# Editing a nanobody against thiamine-phosphate synthase

The target is bacterial thiamine-phosphate synthase: MINPELPSICLIVSSKEIPEKLEIALKAGIKWIQYREKELPRKEILKYAFWVKEITKHYNALLTINDYLDIAITIKADGIHLGQNDLPIEVAKKFFSGIIGISTHNLEEALDAQKKGAHYIGYGPIFYTTTKKDALEPKGYDMLSLICKKIKVPVVAIGGIKKQHLKDLKAMGCKYVAIASGILVGDVKSNVKDFLELFQ

The starting nanobody, numbered sequentially along its chain, is: EVQLVESGGGVVQPGGSLRLSCAASGFLDDFYAMSWVRQAPGKGPEWVSRIMSDLNYAYYADSVKGRFTISRDNSKNTLYLQMNSLRPEDTALYYCARWDFMRERYASSSQGTLVTVSS

Predicted starting complex, target first:
């Protein structure tokens, strides 16, 4: 099985961050972009996917498409990322030869995704933003450590990750993270530099 | 069918400026971007600049970044390349072309206009 060389930080963007925040992040050193769009019609998603492909190619960054196999194939994305309720990995593999990542929420799902040939798995959410009753308690730390020990393919931690979490995640054996608001809110350039420095 | 006609080439001394134009006729399409490409004598084609008008986003080859500016006048359906601080290595046949996102190739292109930078 070919194990792709993944960058340690995946930045998740939507049309809201394209082109300005996307370009700032790429210039600052992000090497992996995932395009995730939930609010646009499929035709508009295809347009943005082509634009993101051109921009990421210009910066030699890896591009994964969230959810949409047909779009990933059409634009010749480097990979696709699928959830547990999306197209099964066995079906996606029939039509797509690039990198396939699978969202997982427990060890059983992670082991199953690995067995079925996922090139990486996402594990999360690690942190939740909730009401005052259920404050910022990490719900996935114990299992994250187990996942990182048991799973042989890259494990990408995701969900509510901020700068202050990176040392603990690294200490648990986590080598990859997926970030959205932790980089995209505020000064994108400064955030990227901080994440790259802290998570190497 | 889209036709592209360029103009504005010529001879200029190093450090000089030229502005190239590319007039387009025909239908504009959602899945294309306008580009400038150049070909120096004895060399293969080199992408210079591209503009994705819907995003108002332009990007450049490293060799021309900071010196060249691509722009588009939608009212005239015309693409421009402002070339400043020209160098002898910028000498080339310059043409405009439509980049086809779907097929990852140039669809239609102009014939080209020669830019010569020499003292």
């Amino acid at each position: 099985m070919i194990n792709p060389e993944l960058p340690s930080i995946c930045l998740i963007v939507s049309s809201k961050e394209i082109p300005e925040k996307l370009e700032i992040a790429l210039k600052a050193g992000i090497k992996w972009i995932q395009y995730r769009e939930k609010e646009l019609p499929r035709k508009e998603i295809l347009k943005y996917a082509f634009w993101v492909k051109e921009i990421t190619k210009h910066y030699n960054a890896l591009l994964t498409i969230n959810d949409y196999l047909d779009i990933a194939i059409t634009i010749k994305a480097d990979g696709i990322h699928l959830g547990q309720n999306d197209l099964p990995i066995e079906v996606a593999k029939k039509f797509f030869s690039g990198i396939i990542g699978i969202s997982t929420h427990n060890l059983e799902e992670a082991l199953d995704a690995q067995k079925k040939g996922a090139h990486y798995i996402g594990y999360g959410p690690i942190f939740y933003t909730t009401t005052k009753k259920d404050a910022l308690e990490p719900k996935g730390y114990d299992m994250l450590s187990l996942i990182c020990k048991k799973i042989k393919v890259p494990v990408v931690a995701i969900g509510g990750i901020k700068k202050q979490h990176l040392k603990d995640l690294k200490a648990m054996g986590c080598k990859y993270v997926a970030i959205a608001s932790g980089i995209l809110v505020g000064d994108v350039k400064s955030n990227v530099k901080d994440f790259l420095e802290l998570f190497q | 069918e889209v036709q592209l006609v360029e103009s504005g080439g010529g001879v200029v001394q190093p450090g000089g400026s030229l502005r190239l134009s590319c007039a387009a006729s025909g239908f504009l399409d959602d899945f294309y971007a306008m580009s400038w490409v150049r070909q120096a004598p004895g060399k293969g084609p080199e992408w210079v600049s591209r503009i994705m008008s819907d995003l108002n986003y332009a990007y450049y080859a490293d060799s021309v970044k900071g010196r060249f500016t691509i722009s588009r006048d939608n009212s005239k359906n015309t693409l421009y390349l402002q070339m400043n601080s020209l160098r002898p290595e910028d000498t080339a046949l310059y043409y405009c072309a439509r980049w086809d996102f779907m097929r990852e190739r140039y669809a239609s292109s102009s014939q080209g206009t020669l830019v010569t930078v020499s003292s």

All structures and changes in binding described here are computed predictions, unconfirmed by measurement.

## D54P/M102R

In the starting binder, D54 forms a salt bridge with target K47 and rests against target W51, while M102 lies against target F50. The predicted affinity of the D54P/M102R candidate comes out far behind that of the start.

No reliable binding position emerges. Losing the salt bridge or stiffening the loop may contribute, but the two edits cannot be judged separately. The start remains the running best.

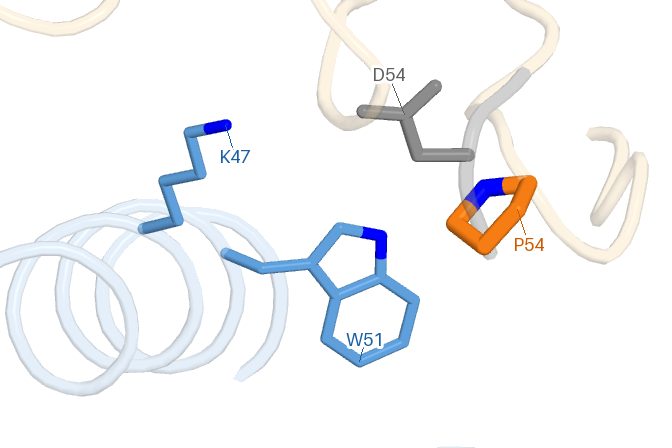
D54P beside target K47 and W51, with the old side chain gray, the new one orange and target residues blue. Here and below, any dashes link polar atoms that lie close in one sampled model; the text follows the consensus of the predictions, so the two can differ.

## R50K/L55V/Y57E

Binder R50 pairs with target E54, and L55 touches target I18, P19 and W51. Binder Y57 meets target P19 and I55 and hydrogen-bonds to E23. When R50K/L55V/Y57E is introduced into the running best, predicted binding declines sharply.

The candidate cannot be placed with confidence and is dropped. Plausibly, the smaller side chains cover less surface, and the new glutamate repels target E23.

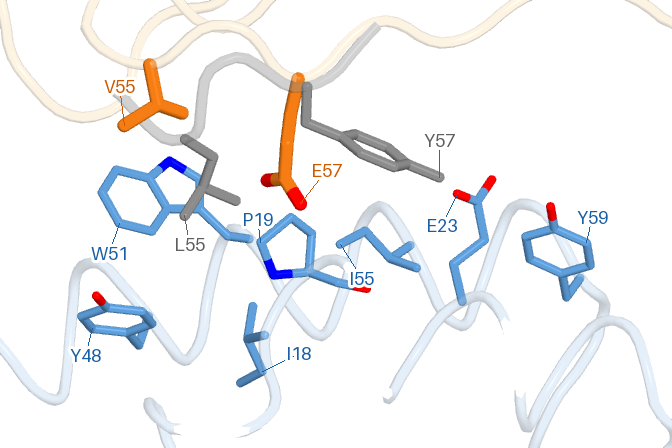
Y57E and L55V, overlaid on the earlier pose, near target I18, P19, E23 and W51.

## D30I/F31T/W99M

Binder D30 only grazes target K47, F31 nestles against target L46, K47 and F50, and W99 hydrogen-bonds to target E54. The expectation is that D30I/F31T/W99M greatly weakens binding.

The modelled complex is too uncertain to interpret, and the edits are discarded. Threonine lacks the breadth of a phenyl ring, and methionine lacks tryptophan's hydrogen-bond donor, so either loss could matter.

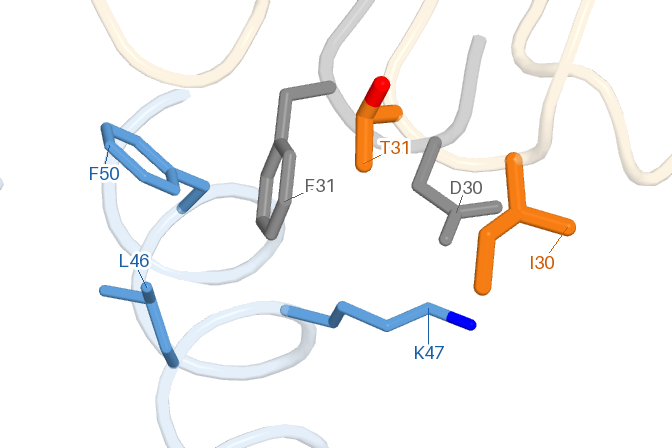
F31T and D30I, overlaid on the earlier pose, beside target L46, K47 and F50.

## L55V/M102L

Binder L55 reaches target I18, P19 and W51, and M102 touches target F50. L55V/M102L is expected to weaken the complex.

No dependable arrangement is found, and the running best stands. Both edits preserve hydrophobic character, which suggests that length and shape matter too.

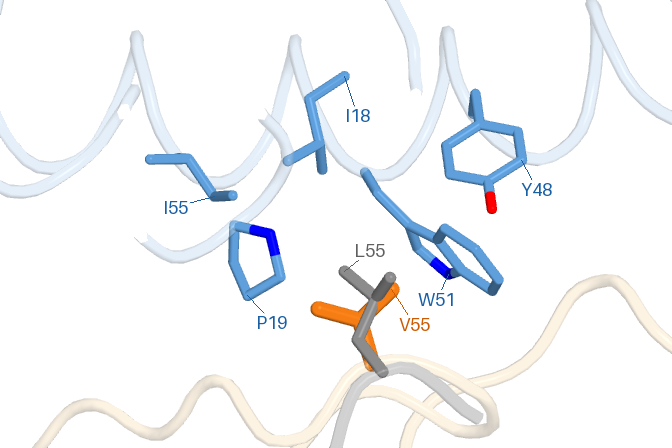
L55V among target I18, P19, Y48, W51 and I55.

## R50Q/F101M/E104W

Binder R50 forms a salt bridge with target E54, F101 contacts target F50, W51 and E54, and E104 brushes target K53 and K76. With R50Q/F101M/E104W, the binder's predicted affinity falls steeply.

The candidate has no settled position and is set aside. Neutral glutamine cannot keep the charge pair with target E54, one possible cause among the three changes.

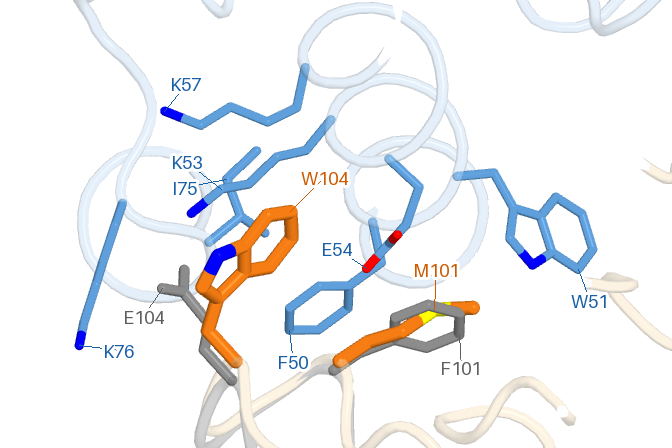
F101M and E104W near target F50, W51, K53, E54 and K76.

## L55Y/W99R/F101Y

Binder L55 sits against target I18, P19 and W51, W99 hydrogen-bonds to target E54, and F101 touches target F50, W51 and E54. The L55Y/W99R/F101Y candidate's affinity is estimated to be far lower than that of the running best.

Its contacts cannot be assigned reliably. The tyrosines may crowd the interface, or arginine may fit poorly in the space of a flat indole. None of the edits is kept.

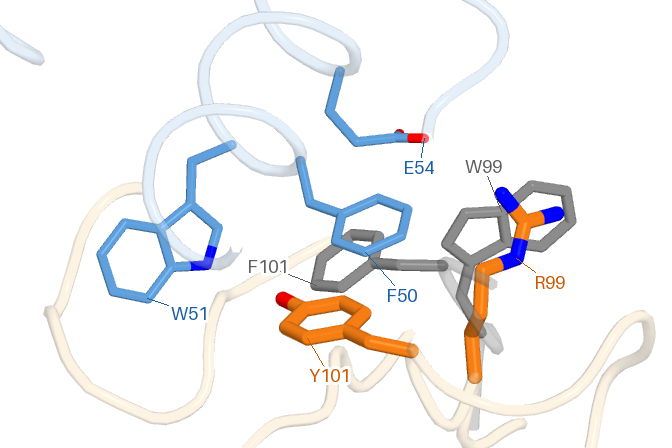
F101Y and W99R, overlaid on the earlier pose, with target F50, W51 and E54.

## M52I/F101L

Binder M52 and F101 both touch target W51 and E54, with M52 also reaching target I55 and F101 target F50. The predicted affinity of M52I/F101L, set against the running best, comes out ahead.

Binder I52 retains target W51 and E54, while L101 retains only E54. Elsewhere, binder E104 gains a salt bridge with target K57, and D54 loses its bridge with target K47. The more compact side chains may let the binder settle differently against the helix. This candidate becomes the running best.

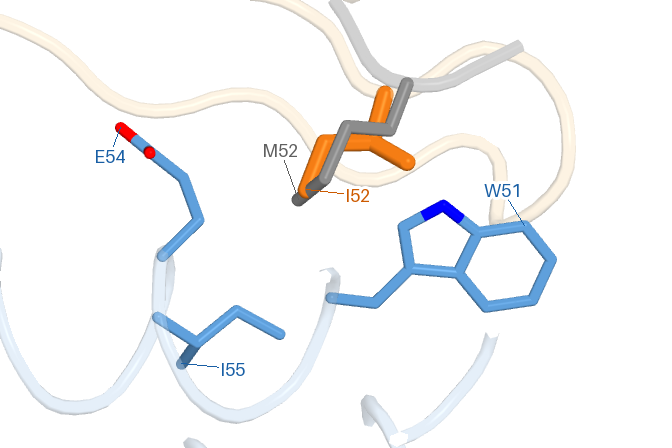
M52I beside target W51, E54 and I55.

## I52F/M102R/R103L

Binder I52 touches target W51 and E54, M102 meets target F50, and R103 has no consistent partner. When I52F/M102R/R103L is introduced, modelled binding declines.

Binder F52 adds a contact with target I55, R102 stays on target F50, and the bridge from D54 to target K47 returns. These apparent gains do not explain the decline. The running best is unchanged.

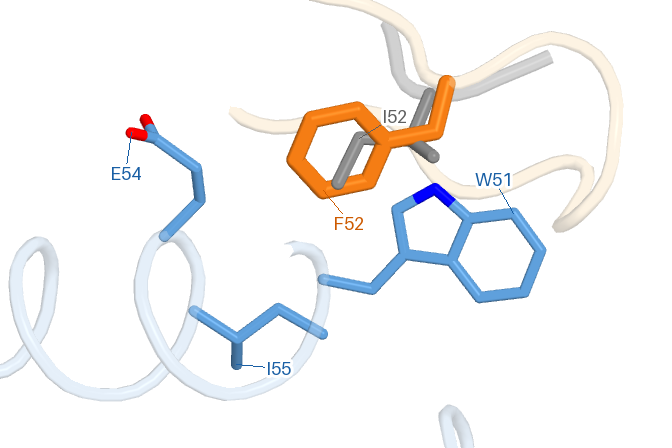
I52F beside target W51, E54 and I55.

## F31H/Y57W/L101V

Binder F31 lies against target L46, K47 and F50, Y57 against target P19, E23 and I55, and L101 against target E54. The prediction is that F31H/Y57W/L101V weakens binding greatly.

Binder W57 keeps tyrosine's contacts, including the hydrogen bond to target E23, but H31 makes no lasting contact. Binder V101 shifts to target F50, and W47 loses target H58. Lost packing at position 31 is a plausible, though unisolated, cause. The candidate is dropped.

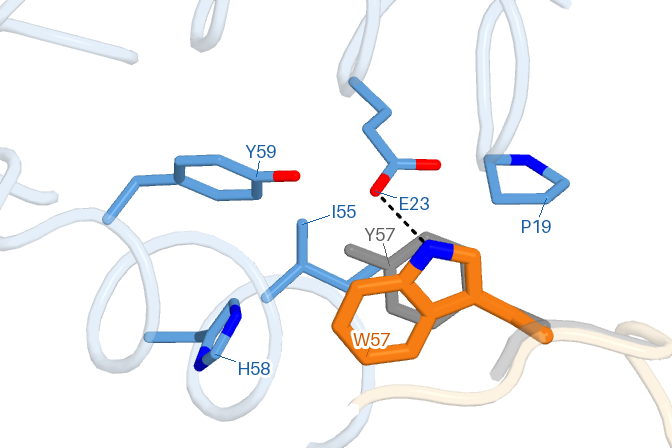
Y57W near target P19, E23, I55 and H58.

## D30G/F31Y/M102R

In the running best, D30 touches target K47, F31 contacts target L46, K47 and F50, and M102 shares F50. D30G/F31Y/M102R is expected to strengthen the complex.

The backbone of binder G30 hydrogen-bonds to target W51, Y31 rests on target K47 and F50, and R102 keeps F50. Glycine may ease the loop into position for the new bond, while tyrosine preserves aromatic packing. All three edits pass into the running best.

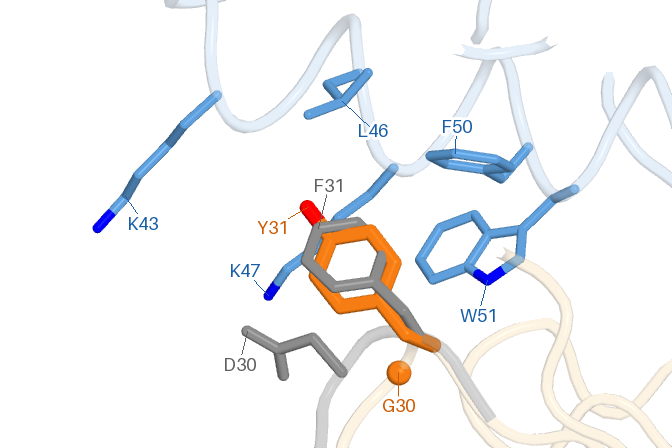
F31Y and D30G with target L46, K47, F50 and W51.

## D54P/Y57F

Binder D54 now leans on target W51, and Y57 on target P19, E23 and I55. With D54P/Y57F, computed affinity falls sharply.

Binder P54 has no stable contact, F57 merely skims target P19, and W99 loses its hydrogen bond to target E54. Such scattered losses suggest a shift in how the binder sits. The running best stands.

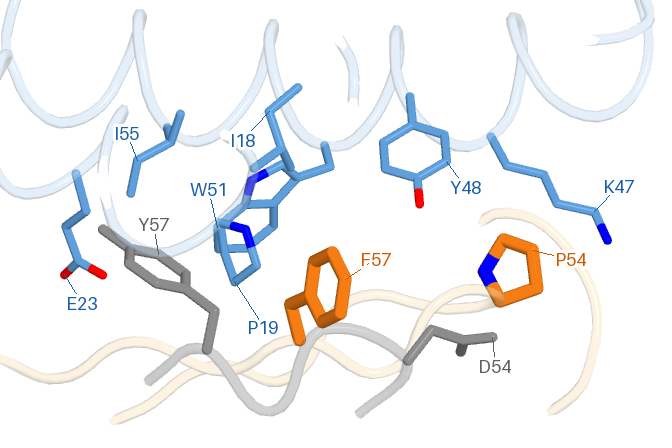
Y57F and D54P near target P19, E23, K47 and W51.

## D54P/Y57F/A107D

Again binder D54 starts on target W51 and Y57 on target P19, E23 and I55, while A107 has no regular partner. The affinity of D54P/Y57F/A107D is estimated to be far below that of the running best.

Binder P54 touches target K47, F57 moves to target I18, P19, Y48 and W51, and D107 remains unengaged. The ring again leaves target E23 and I55, so tyrosine's hydroxyl may suit that partly polar site better. The candidate is discarded.

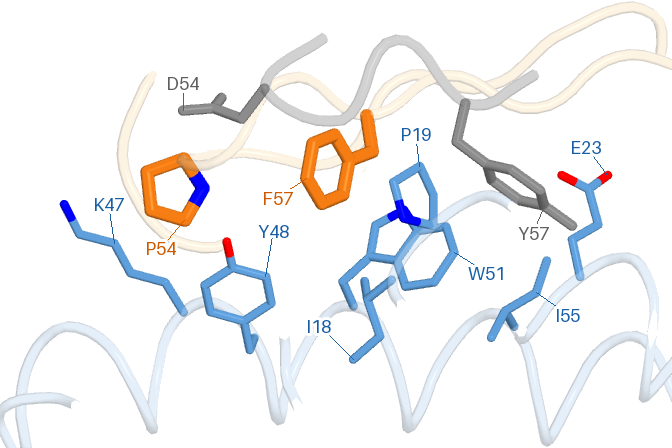
Y57F and D54P among target I18, P19, K47, Y48 and W51.

## G30D/D54P/R105E

Binder G30 hydrogen-bonds through its backbone to target W51, D54 touches the same tryptophan, and R105 has no persistent contact. The predicted affinity of G30D/D54P/R105E comes out ahead of the running best.

Binder D30 keeps the backbone bond, which therefore does not require glycine. It also contacts target W51 and forms a salt bridge with K47. Binder P54 stays against target W51, and E105 finds no steady partner. The new bridge is a likely contributor, although no edit is isolated. This candidate becomes the running best.

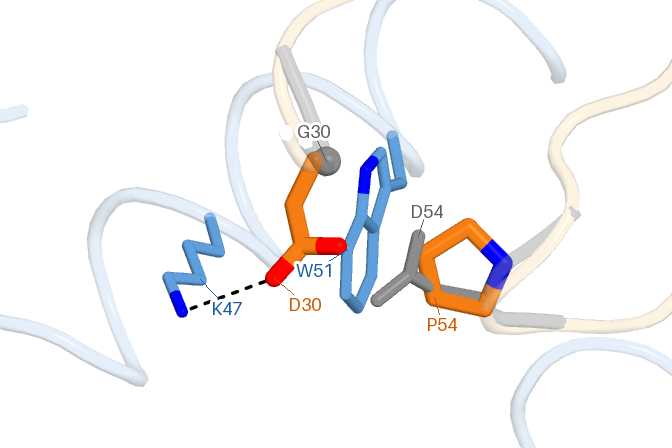
G30D and D54P beside target K47 and W51.

## L55I/Y57F/Y106D

Binder L55 fits among target I18, P19, Y48 and W51, Y57 touches target P19, E23 and I55, and Y106 has no lasting contact. When L55I/Y57F/Y106D is introduced, predicted binding declines.

The binder's new isoleucine loses target I18 and Y48, F57 keeps tyrosine's partners, and D106 stays unengaged. Binder E104 gains packing against target K57. Leucine's shape may fill its site better, though the lost hydroxyl at 57 could also count. The edits are not kept.

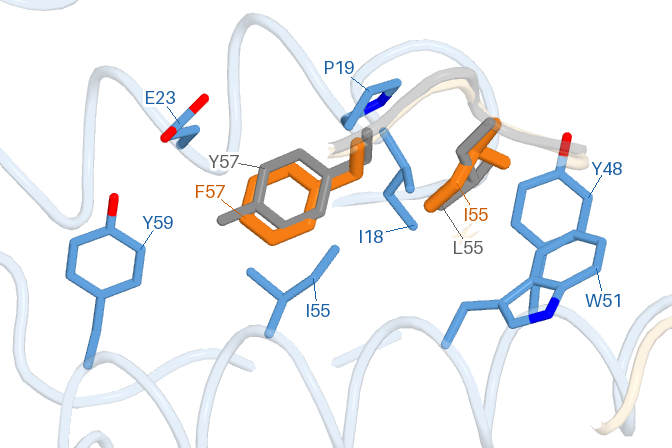
L55I and Y57F near target I18, P19, E23, Y48 and W51.

## Y31V/R50Q

Binder Y31 covers target L46, K47 and F50, and R50 pairs with target E54. The expectation is that Y31V/R50Q weakens binding severely.

No trustworthy complex emerges, and the running best stands. Removing both an aromatic surface and a charge pair probably deprives the binder of important anchors.

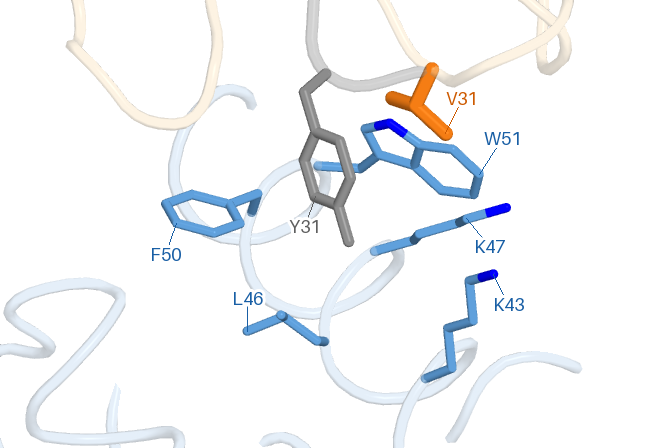
Y31V, overlaid on the earlier pose, beside target L46, K47 and F50.

## Y57L/Y59N/L101N

Binder Y57 contacts target P19, E23 and I55. Binder Y59 hydrogen-bonds to target E54 and touches H58, while L101 rests against the same glutamate. Y57L/Y59N/L101N is expected to weaken the complex greatly.

The candidate's placement is uncertain, and it is dropped. The shorter side chains probably cannot match the reach of the tyrosines, and asparagine at 101 sacrifices nonpolar surface.

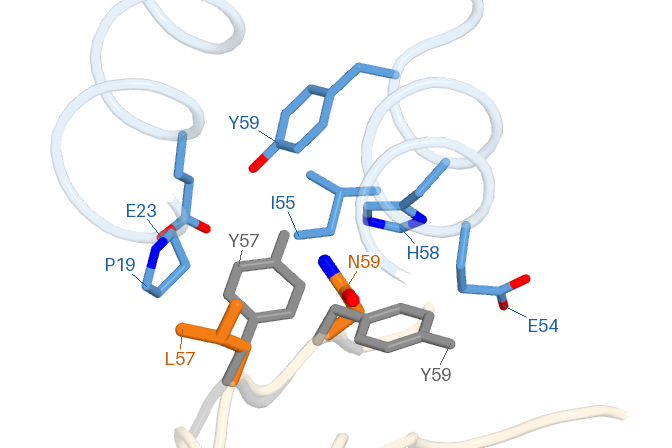
Y57L and Y59N, overlaid on the earlier pose, near target P19, E23, E54 and H58.

## F31Y/M52I/D54P/F101L/M102R/R105E

The best design overall carries these six edits, with position 30 back at its original aspartate: EVQLVESGGGVVQPGGSLRLSCAASGFLDDYYAMSWVRQAPGKGPEWVSRIISPLNYAYYADSVKGRFTISRDNSKNTLYLQMNSLRPEDTALYYCARWDLRREEYASSSQGTLVTVSS

Its interface is modelled with confidence, and it is predicted to bind far better than the start.

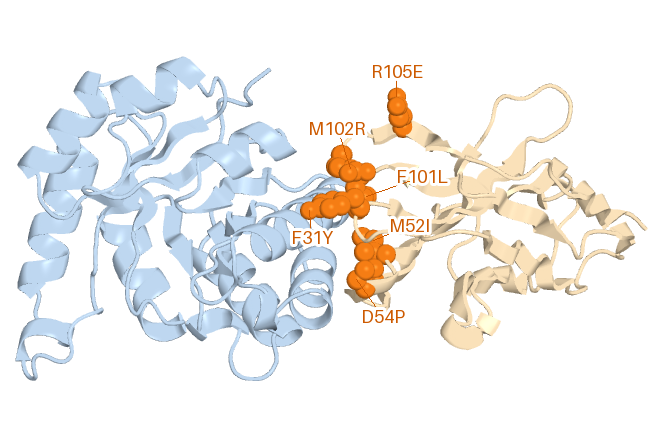
The final complex, with the target pale blue, the binder pale orange and side chains that differ from the start as orange spheres.

## What the target wants from a binder

Because every candidate combines edits, the preferences at single positions are inferences. The predictions favor surrounding target E54 with polar partners: a salt bridge from binder R50 and hydrogen bonds from binder Y59 and W99. Beside these, they favor the aliphatic pair I52 and L101.

They also favor phenylalanine or tyrosine at binder position 31, against target L46, K47 and F50. Leucine suits position 55, among target I18, P19, Y48 and W51, and tyrosine suits position 57, against target P19, E23 and I55.

Around this core, the favored design answers target lysines with acids, binder D30 pairing with K47 and binder E104 with K53 and K57. A long side chain at binder position 102, methionine or arginine, covers target F50.

The predictions disfavor combinations that shrink binder residue 31 or replace R50, L55, Y57 or W99, even conservatively. Proline at binder position 54 calls for caution, since it appears in one predicted gain and three large losses. Extra contacts alone are no assurance of better predicted binding.